Edits to a minibinder against a SnoaL-like polyketide cyclase

The target was a SnoaL-like polyketide cyclase from Pseudonocardiaceae.

Target sequence: MLDAEQVAQAYAGWIAHGRREFQAMMRPDLHDHVSERRGPETWDMVWGWIESSFAERRAELHGWGTLDDGRITVWVTLHGRHVGCGIPWLGDRPPSGAQIAWQQLHVFAADGEHLTDHWAVRDDLRVIEAVDAANG

Starting binder sequence: NKAVFKLDRMMQKGLDDVMAGKGTKEQVEEIKKKFKEVVSDEDYKAVEKKFDDLLAAYDDPGAKPSELLLLYVLVMSKAQPRLARKLKN

Predicted structure:
């Protein structure tokens, strides 16, 4: 049975280090409402973007919890240094060396043993601002 | 042409405030208005009832933090593709 702390720790390990415990928690048909894609393979693609673009990665867990309807929340910041061009929404911005703090709130539904759905809010604009400030 | 960036900033503050126990009805009202400006009529209508139900109940019997979080996450699920397109510029 998954609980919020397990999910938060697994997410932190994945976003910072590519550890696969998080993906192992997902149903094969997990619905990502952010991208409208399904399944854990989307997360391999996203990890590729992160791994190629941010060095010195560290996840800071701000909190986790279970909502009234049973959904799991994870509130986290990925810290890192911007060293590559793998993030699609950063466009043509060259590696800046900027220290970035990419705050994210994640919401998951689960069927008791596996994650079934994902929603998120990410502060992408804060990352862009840090990159642009460093590139001047 | 900056409406989606303003919505993003309002949403980040709204979520931070809800997580800190400081969410307000006025934030929900302001976010509703900006969301309507940013997304298609179809996407707005998909979330409108949730806005209206939460606002109607906000002070009595009271808005639950979990409902505010879910509302804001749904708002961003509809707005995120538009924000992503703007960020690539």
């Amino acid at each position: 049975m998954l609980d919020a702390e397990q999910v938060a720790q697994a997410y932190a390990g994945w976003i910072a280090h590519g550890r696969r415990e998080f993906q192992a928690m997902m149903r094969p048909d997990l619905h990502d409402h952010v991208s409208e894609r399904r399944g854990p393979e989307t997360w391999d693609m996203v990890w590729g973007w992160i791994e190629s673009s941010f060095a010195e990665r560290r996840a800071e867990l701000h909190g986790w919890g279970t909502l009234d309807d049973g959904r799991i929340t994870v509130w986290v910041t990925l810290h890192g240094r911007h060293v590559g061009c793998g993030i699609p929404w950063l466009g043509d911005r060259p590696p800046s060396g900027a220290q970035i703090a990419w705050q994210q709130l994640h919401v998951f539904a689960a069927d008791g043993e596996h994650l079934t759905d994902h929603w998120a809010v990410r502060d992408d604009l804060r990352v862009i601002e840090a990159v642009d400030a460093a590139n001047g | 042409n900056k409406a989606v960036f303003k919505l993003d900033r309002m949403m980040q503050k709204g979520l931070d405030d809800v997580m800190a126990g400081k969410g307000t009805k006025e934030q929900v009202e302001e976010i509703k208005k900006k969301f309507k400006e940013v997304v298609s009529d179809e996407d707005y209508k998909a979330v409108e009832k949730k806005f209206d139900d939460l606002l109607a109940a906000y002070d009595d019997p009271g808005a639950k933090p979990s409902e505010l979080l879910l509302l804001y996450v749904l708002v961003m699920s509809k707005a995120q593709p538009r924000l992503a397109r703007k960020l690539k510029n």

None of these binders was made or assayed, so every structure and outcome below is a computed prediction.

Round 1 tried L87F in helix 4 of the binder. L87 had rested against target L125 and I128, with a backbone hydrogen bond to target R93. Relative to the starting design, which served as the first reference, L87F was predicted to bind far worse. The variant could not be placed reliably on the target, so its contacts were unknown. Phenylalanine is also hydrophobic, which suggested a problem of shape: a broad, rigid ring may not settle where a branched leucine does.

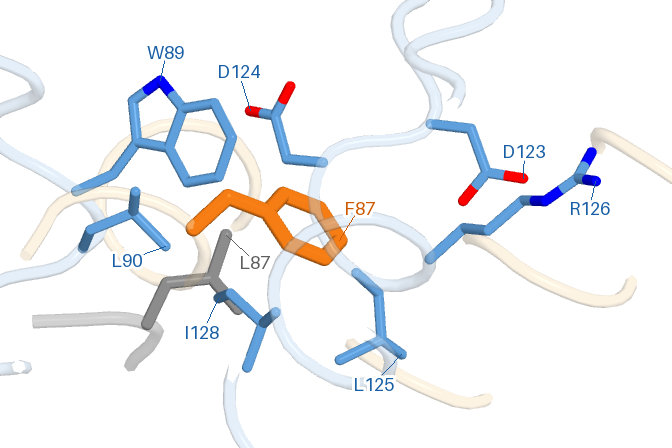
L87F laid onto the earlier design's pose, with the old side chain in gray, the new one in orange and target residues, including L125 and I128, in blue. Each close-up shows one of several predicted models, with close polar atoms joined by dashes; the description keeps to bonds found in a majority of the models.

Round 2 made the edit V73M, also in helix 4, where the valine had nestled among target V107, W119 and V121. Computationally, the binder carrying V73M bound less favorably than the reference. No dependable binding geometry emerged. Methionine is longer and more flexible than valine, and it may have been too much side chain for a hydrophobic patch that a short one already reached.

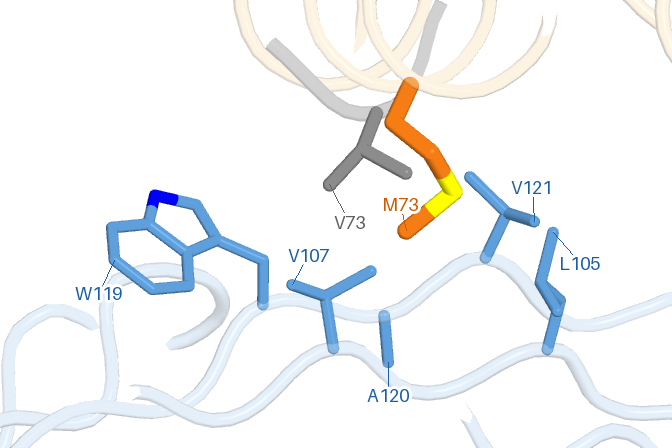
V73M among target L105, V107, W119, A120 and V121.

Round 3 introduced L70Y. This helix 4 leucine had lain against target L67 and R71. The predicted consequence was weaker binding, and the reference stayed as it was. The position of the tyrosine in the complex remained uncertain. Leucine can pack against both another leucine and the hydrocarbon stem of an arginine, and a larger ring with a polar tip perhaps suited that surface less well.

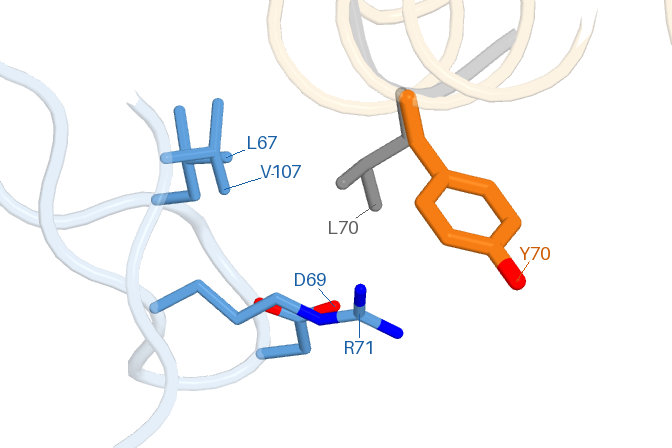
L70Y overlaid on the earlier design's pose, near target L67, D69, R71 and V107.

Round 4 combined Q12K in helix 1 with K64G in a loop. Binder Q12 had touched target D123 and hydrogen-bonded to the backbone of target R122, while binder K64 had leaned on target D68. Against the reference, the pair was expected to bind much worse. There was no trustworthy complex to inspect. Lysine might not reproduce the glutamine's hydrogen bond, and glycine removed a positive side chain beside an acidic residue while probably loosening the loop. Either edit could have been responsible.

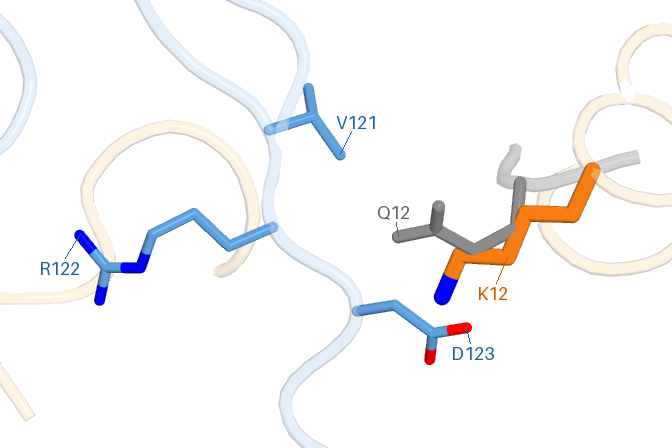
Q12K beside target V121, R122 and D123.

Round 5 tested S66T in helix 4. The serine had contacted target L67 and D68 and formed a hydrogen bond with the latter. In the calculation, the binder carrying S66T bound comparably to the reference, and the edit was not kept. T66 still touched target L67 but no longer engaged D68. Losing that hydrogen bond at little apparent cost suggested that it was not essential in this design.

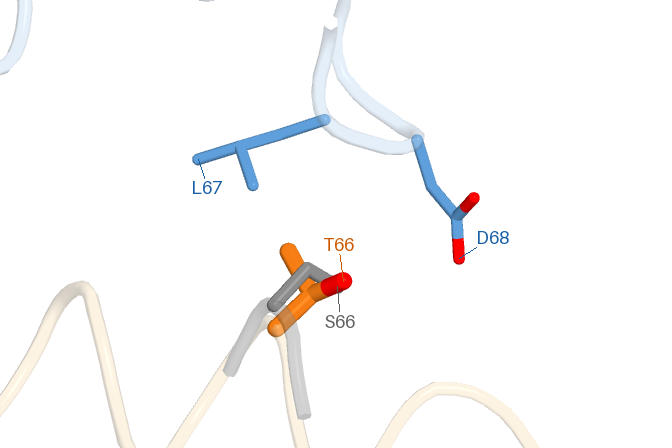
S66T next to target L67 and D68.

Round 6 paired F5V in helix 1 with Q80K in helix 4. Binder F5 had packed against target L125, whereas Q80 had only grazed target R122. The modelled effect was a large loss of binding. The variant had no well-defined position on the target. Valine may have been too short to replace the ring, and lysine brought a positive charge toward an arginine, but the two effects could not be separated.

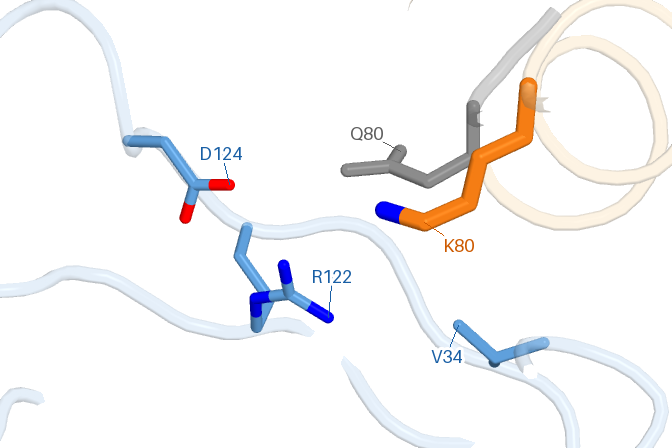
Q80K with target V34, R122 and D124.

Round 7 tried L87A, trimming the binder leucine that had met target L125 and I128. Relative to the reference, L87A was predicted to bind worse. Its contacts could not be assigned with confidence, but a lone methyl group would probably have left much of that hydrophobic surface uncovered. Together with L87F, this pointed to a position that needed a particular size and shape.

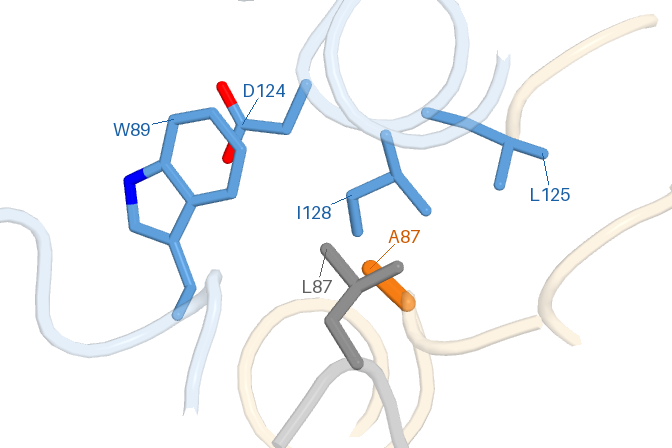
L87A superimposed on the earlier design's pose, near target W89, L125 and I128.

Round 8 introduced V73F at the binder position surrounded by target V107, W119 and V121. Computationally, this binder compared very unfavorably with the reference. No convincing docked arrangement was found. Both larger hydrophobic residues tried here had lost ground, the rigid ring more than the flexible methionine, as might be expected if helix 4 lay too close to the target's strands to admit extra bulk.

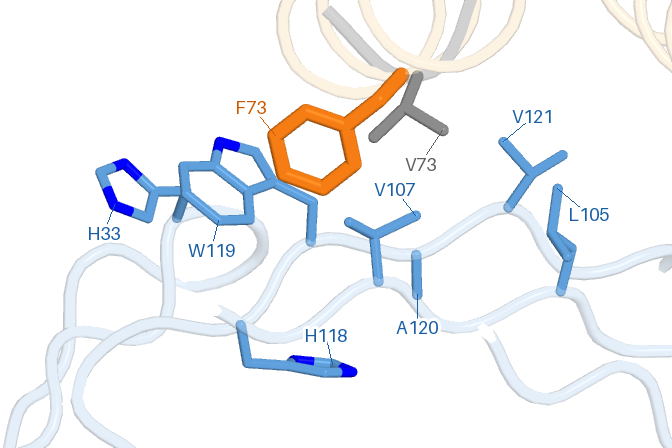
V73F laid onto the earlier design's pose, among target L105, V107, W119 and V121.

Round 9 made two edits in helix 1, Q12R and M19L. Binder Q12 had engaged target D123 and the backbone of R122, and M19 had rested on target W75. Their predicted consequence was poorer binding. The modelled complex was too uncertain to show new contacts. Both variants with a positive residue at position 12 had now fared badly despite the nearby aspartate, yet each carried a second edit. Here the shorter reach of leucine toward the tryptophan could equally have mattered.

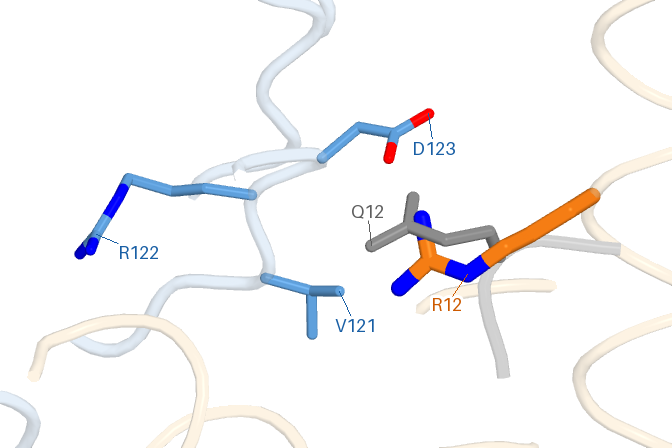
Q12R alongside target V121, R122 and D123.

Round 10 combined L70E and L87Y in helix 4. The first leucine had touched target L67 and R71, and the second target L125 and I128. Compared with the reference, the pair was expected to bind less well. Neither new side chain could be located reliably at the interface. Glutamate could in principle pair with R71, but any such benefit seemed insufficient to offset replacing two packed leucines with more polar residues.

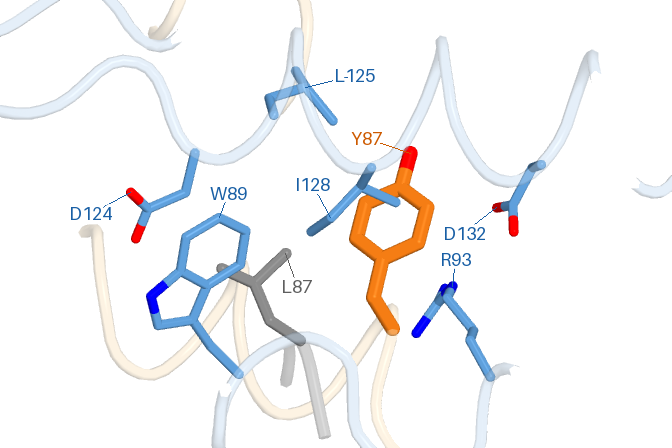
L87Y near target R93, L125, I128 and D132.

Round 11 brought S66Q and M76Y into helix 4. Binder S66 had sat against target L67 and D68, hydrogen-bonding to the aspartate, and M76 had covered target V121. In the model, the binder carrying both bound far less favorably than the reference. It adopted no clear binding mode. Both edits added bulk on the contacting face of the helix, so crowding was plausible at either site.

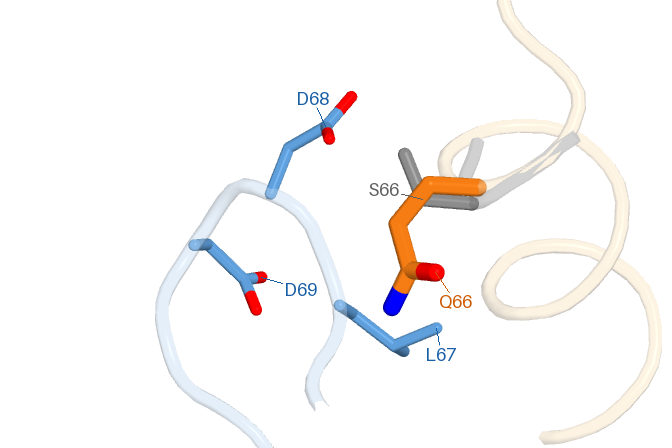
S66Q overlaid on the earlier design's pose, beside target L67, D68 and D69.

Round 12 tested K64H in the loop with S77D in helix 4. Binder K64 had contacted target D68, and S77 had just brushed target W119. The computed result was a steep drop in binding. How the variant would sit on the target was unresolved. Histidine would give up most of the positive charge near D68, and aspartate may have paid a price for shedding water beside the tryptophan. Neither edit was tested alone.

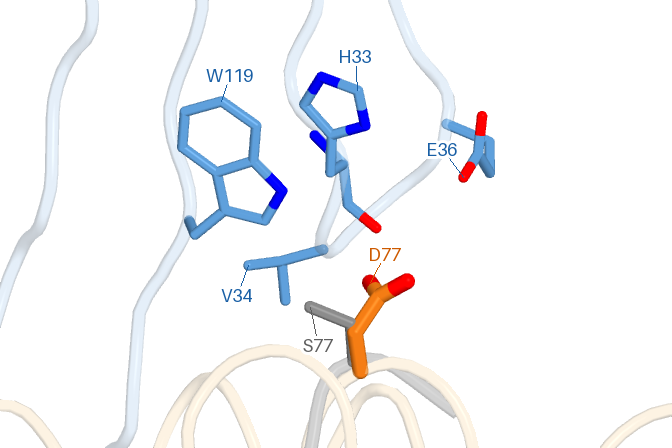
S77D superimposed on the earlier design's pose, with target H33, V34, E36 and W119.

Round 13 paired F5Y and D16Q in helix 1. Binder F5 had lain against target L125, and D16 had hydrogen-bonded to target Q103. Relative to the reference, the pair was predicted to bind far better, and both edits were carried forward in a new reference.

Y5 kept the contact with target L125 and added a hydrogen bond to target E129. Q16 gave up the bond to Q103 and lay against target W75. Elsewhere, binder M19 reached target L105, binder S66 gained a backbone hydrogen bond with target D68 and a contact with D69, and binder L70 lost touch with target L67. Tyrosine may have helped by adding a hydroxyl while preserving the ring, and glutamine by offering a longer, uncharged side chain to the tryptophan. The gain could not be assigned to either one.

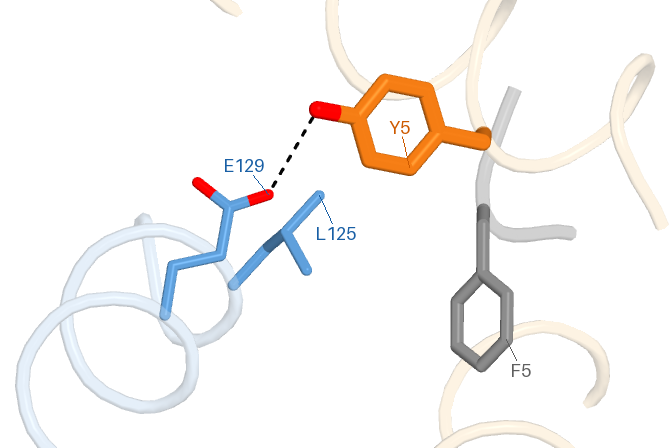
F5Y with target L125 and E129.

Round 14 tried L70E on its own. In the new reference, binder L70 lay against target R71 and W119. Computationally, the binder carrying L70E bound much less favorably than the reference. No reliable structure of the complex came out, and so there was no evidence of a salt bridge to R71. With tyrosine also disfavored here, the likeliest reading was that this position supplied compact nonpolar packing, even though one of its neighbors was charged.

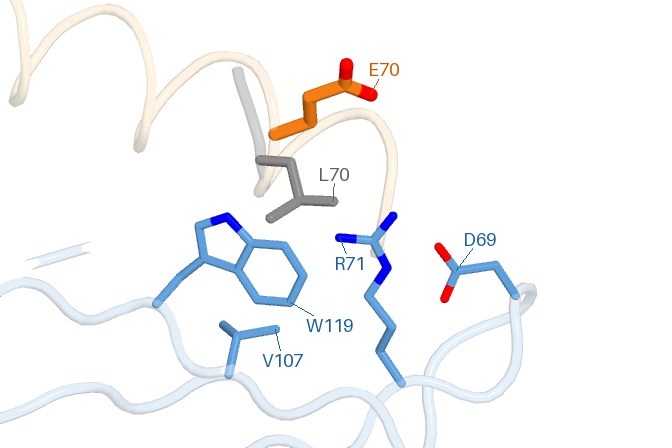
L70E laid onto the earlier design's pose, near target D69, R71, V107 and W119.

Round 15 introduced L74K in helix 4, where the leucine had made no consistent contact with the target. The predicted consequence was improved binding, and L74K joined F5Y and D16Q in the reference.

K74 lay against target W119. Lysine can run its hydrocarbon stem along a tryptophan and present its charge to the ring, which may explain the benefit. Contacts also shifted farther away. Binder Y5 moved its packing from target L125 to E129, binder D8 met L125, and binder K64 made contact with target D68. Meanwhile binder R9 lost its salt bridge to target D123, and binder Q12 lost its hydrogen bond to the backbone of target R122. The improvement may therefore have reflected a wider adjustment of the interface.

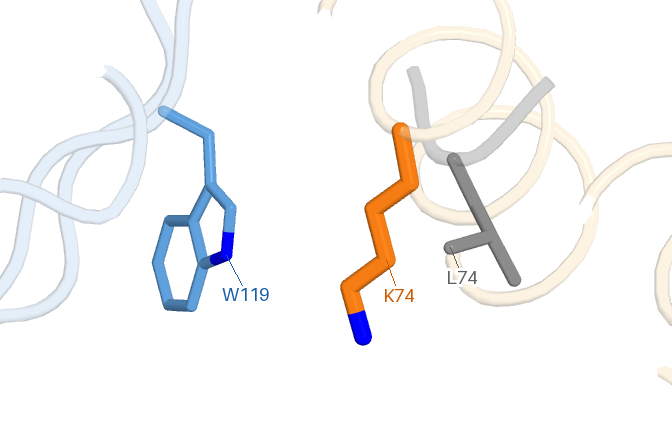
L74K beside target W119.

Round 16 applied L87F to the updated reference, in which the leucine still touched target L125 and I128 and kept its backbone hydrogen bond to R93. Relative to that reference, L87F was predicted to bind far worse, and it was discarded.

This time the contacts could be read, and F87 retained all those of the leucine. Binder Y5, R9 and Q12 even recovered their polar links to target E129, D123 and R122, respectively. However, binder L83 came away from target L125, and binder S66 from target D69. The ring may have disturbed neighboring packing, but the contacts did not explain so large a loss.

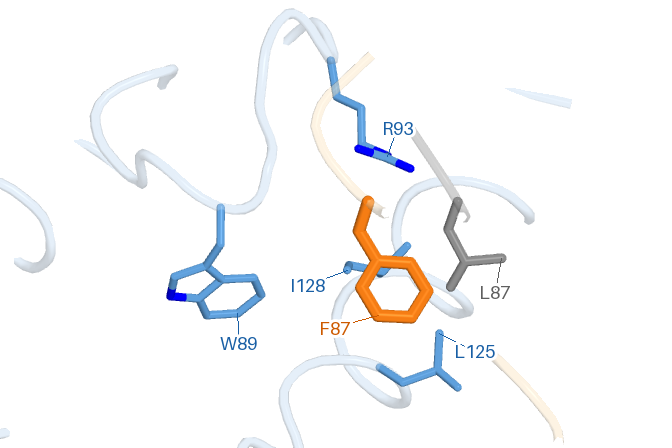
L87F among target W89, R93, L125 and I128.

Round 17 tested R9H in helix 1, where the arginine by then formed a salt bridge with target E129. Computationally, the binder carrying R9H bound about as well as the reference, which was left unchanged. H9 made only glancing contact with target R126, and binder N89 gained a hydrogen bond to target R93. Either the salt bridge contributed little, as is common for charge pairs exposed to water, or the new bond made up for it.

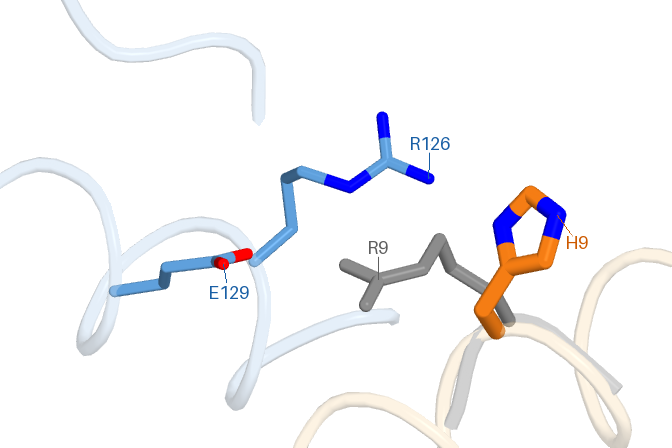
R9H near target R126 and E129.

The best design overall was the reference from round 15, carrying F5Y, D16Q and L74K. It was predicted to bind far better than the starting design, and its interface was modelled with confidence.

Final binder sequence: NKAVYKLDRMMQKGLQDVMAGKGTKEQVEEIKKKFKEVVSDEDYKAVEKKFDDLLAAYDDPGAKPSELLLLYVKVMSKAQPRLARKLKN

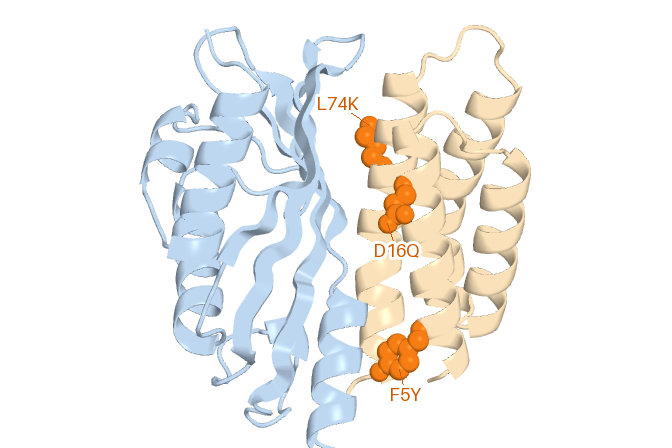
The whole final complex, with the target in pale blue, the binder in pale orange and the side chains changed by F5Y, D16Q and L74K as orange spheres.

Taken together, the predictions favored a binder that laid closely fitting, mostly nonpolar side chains from helix 4 across the target. The clearest preferences were a small valine at 73 against target W119 and V121, a leucine at 70 against target R71 and W119, and a leucine at 87 against target L125 and I128. At 74, beside W119, lysine was preferred to leucine. Binder L69, M76 and L83 extended the packing, while S66 hydrogen-bonded to target D68 and D69, and S77 and Q80 to the target backbone. Of these supporting positions only 66 was edited alone, and it tolerated threonine in the starting design.

On helix 1, the predictions favored tyrosine at 5 near target E129 together with neutral glutamine at 16 on target W75, with binder L15 and M19 covering the hydrophobic surface around target L105. Position 9 accepted either arginine or histidine. The edits to avoid, by these predictions, were added bulk at 73, tyrosine or glutamate at 70, and a ring or a much smaller residue at 87. Positive charge at 12 or 80, aspartate at 77, valine at 5, leucine at 19, glutamine at 66, tyrosine at 76 and the replacement of K64 appeared only in disfavored pairs, so the case against each was weaker.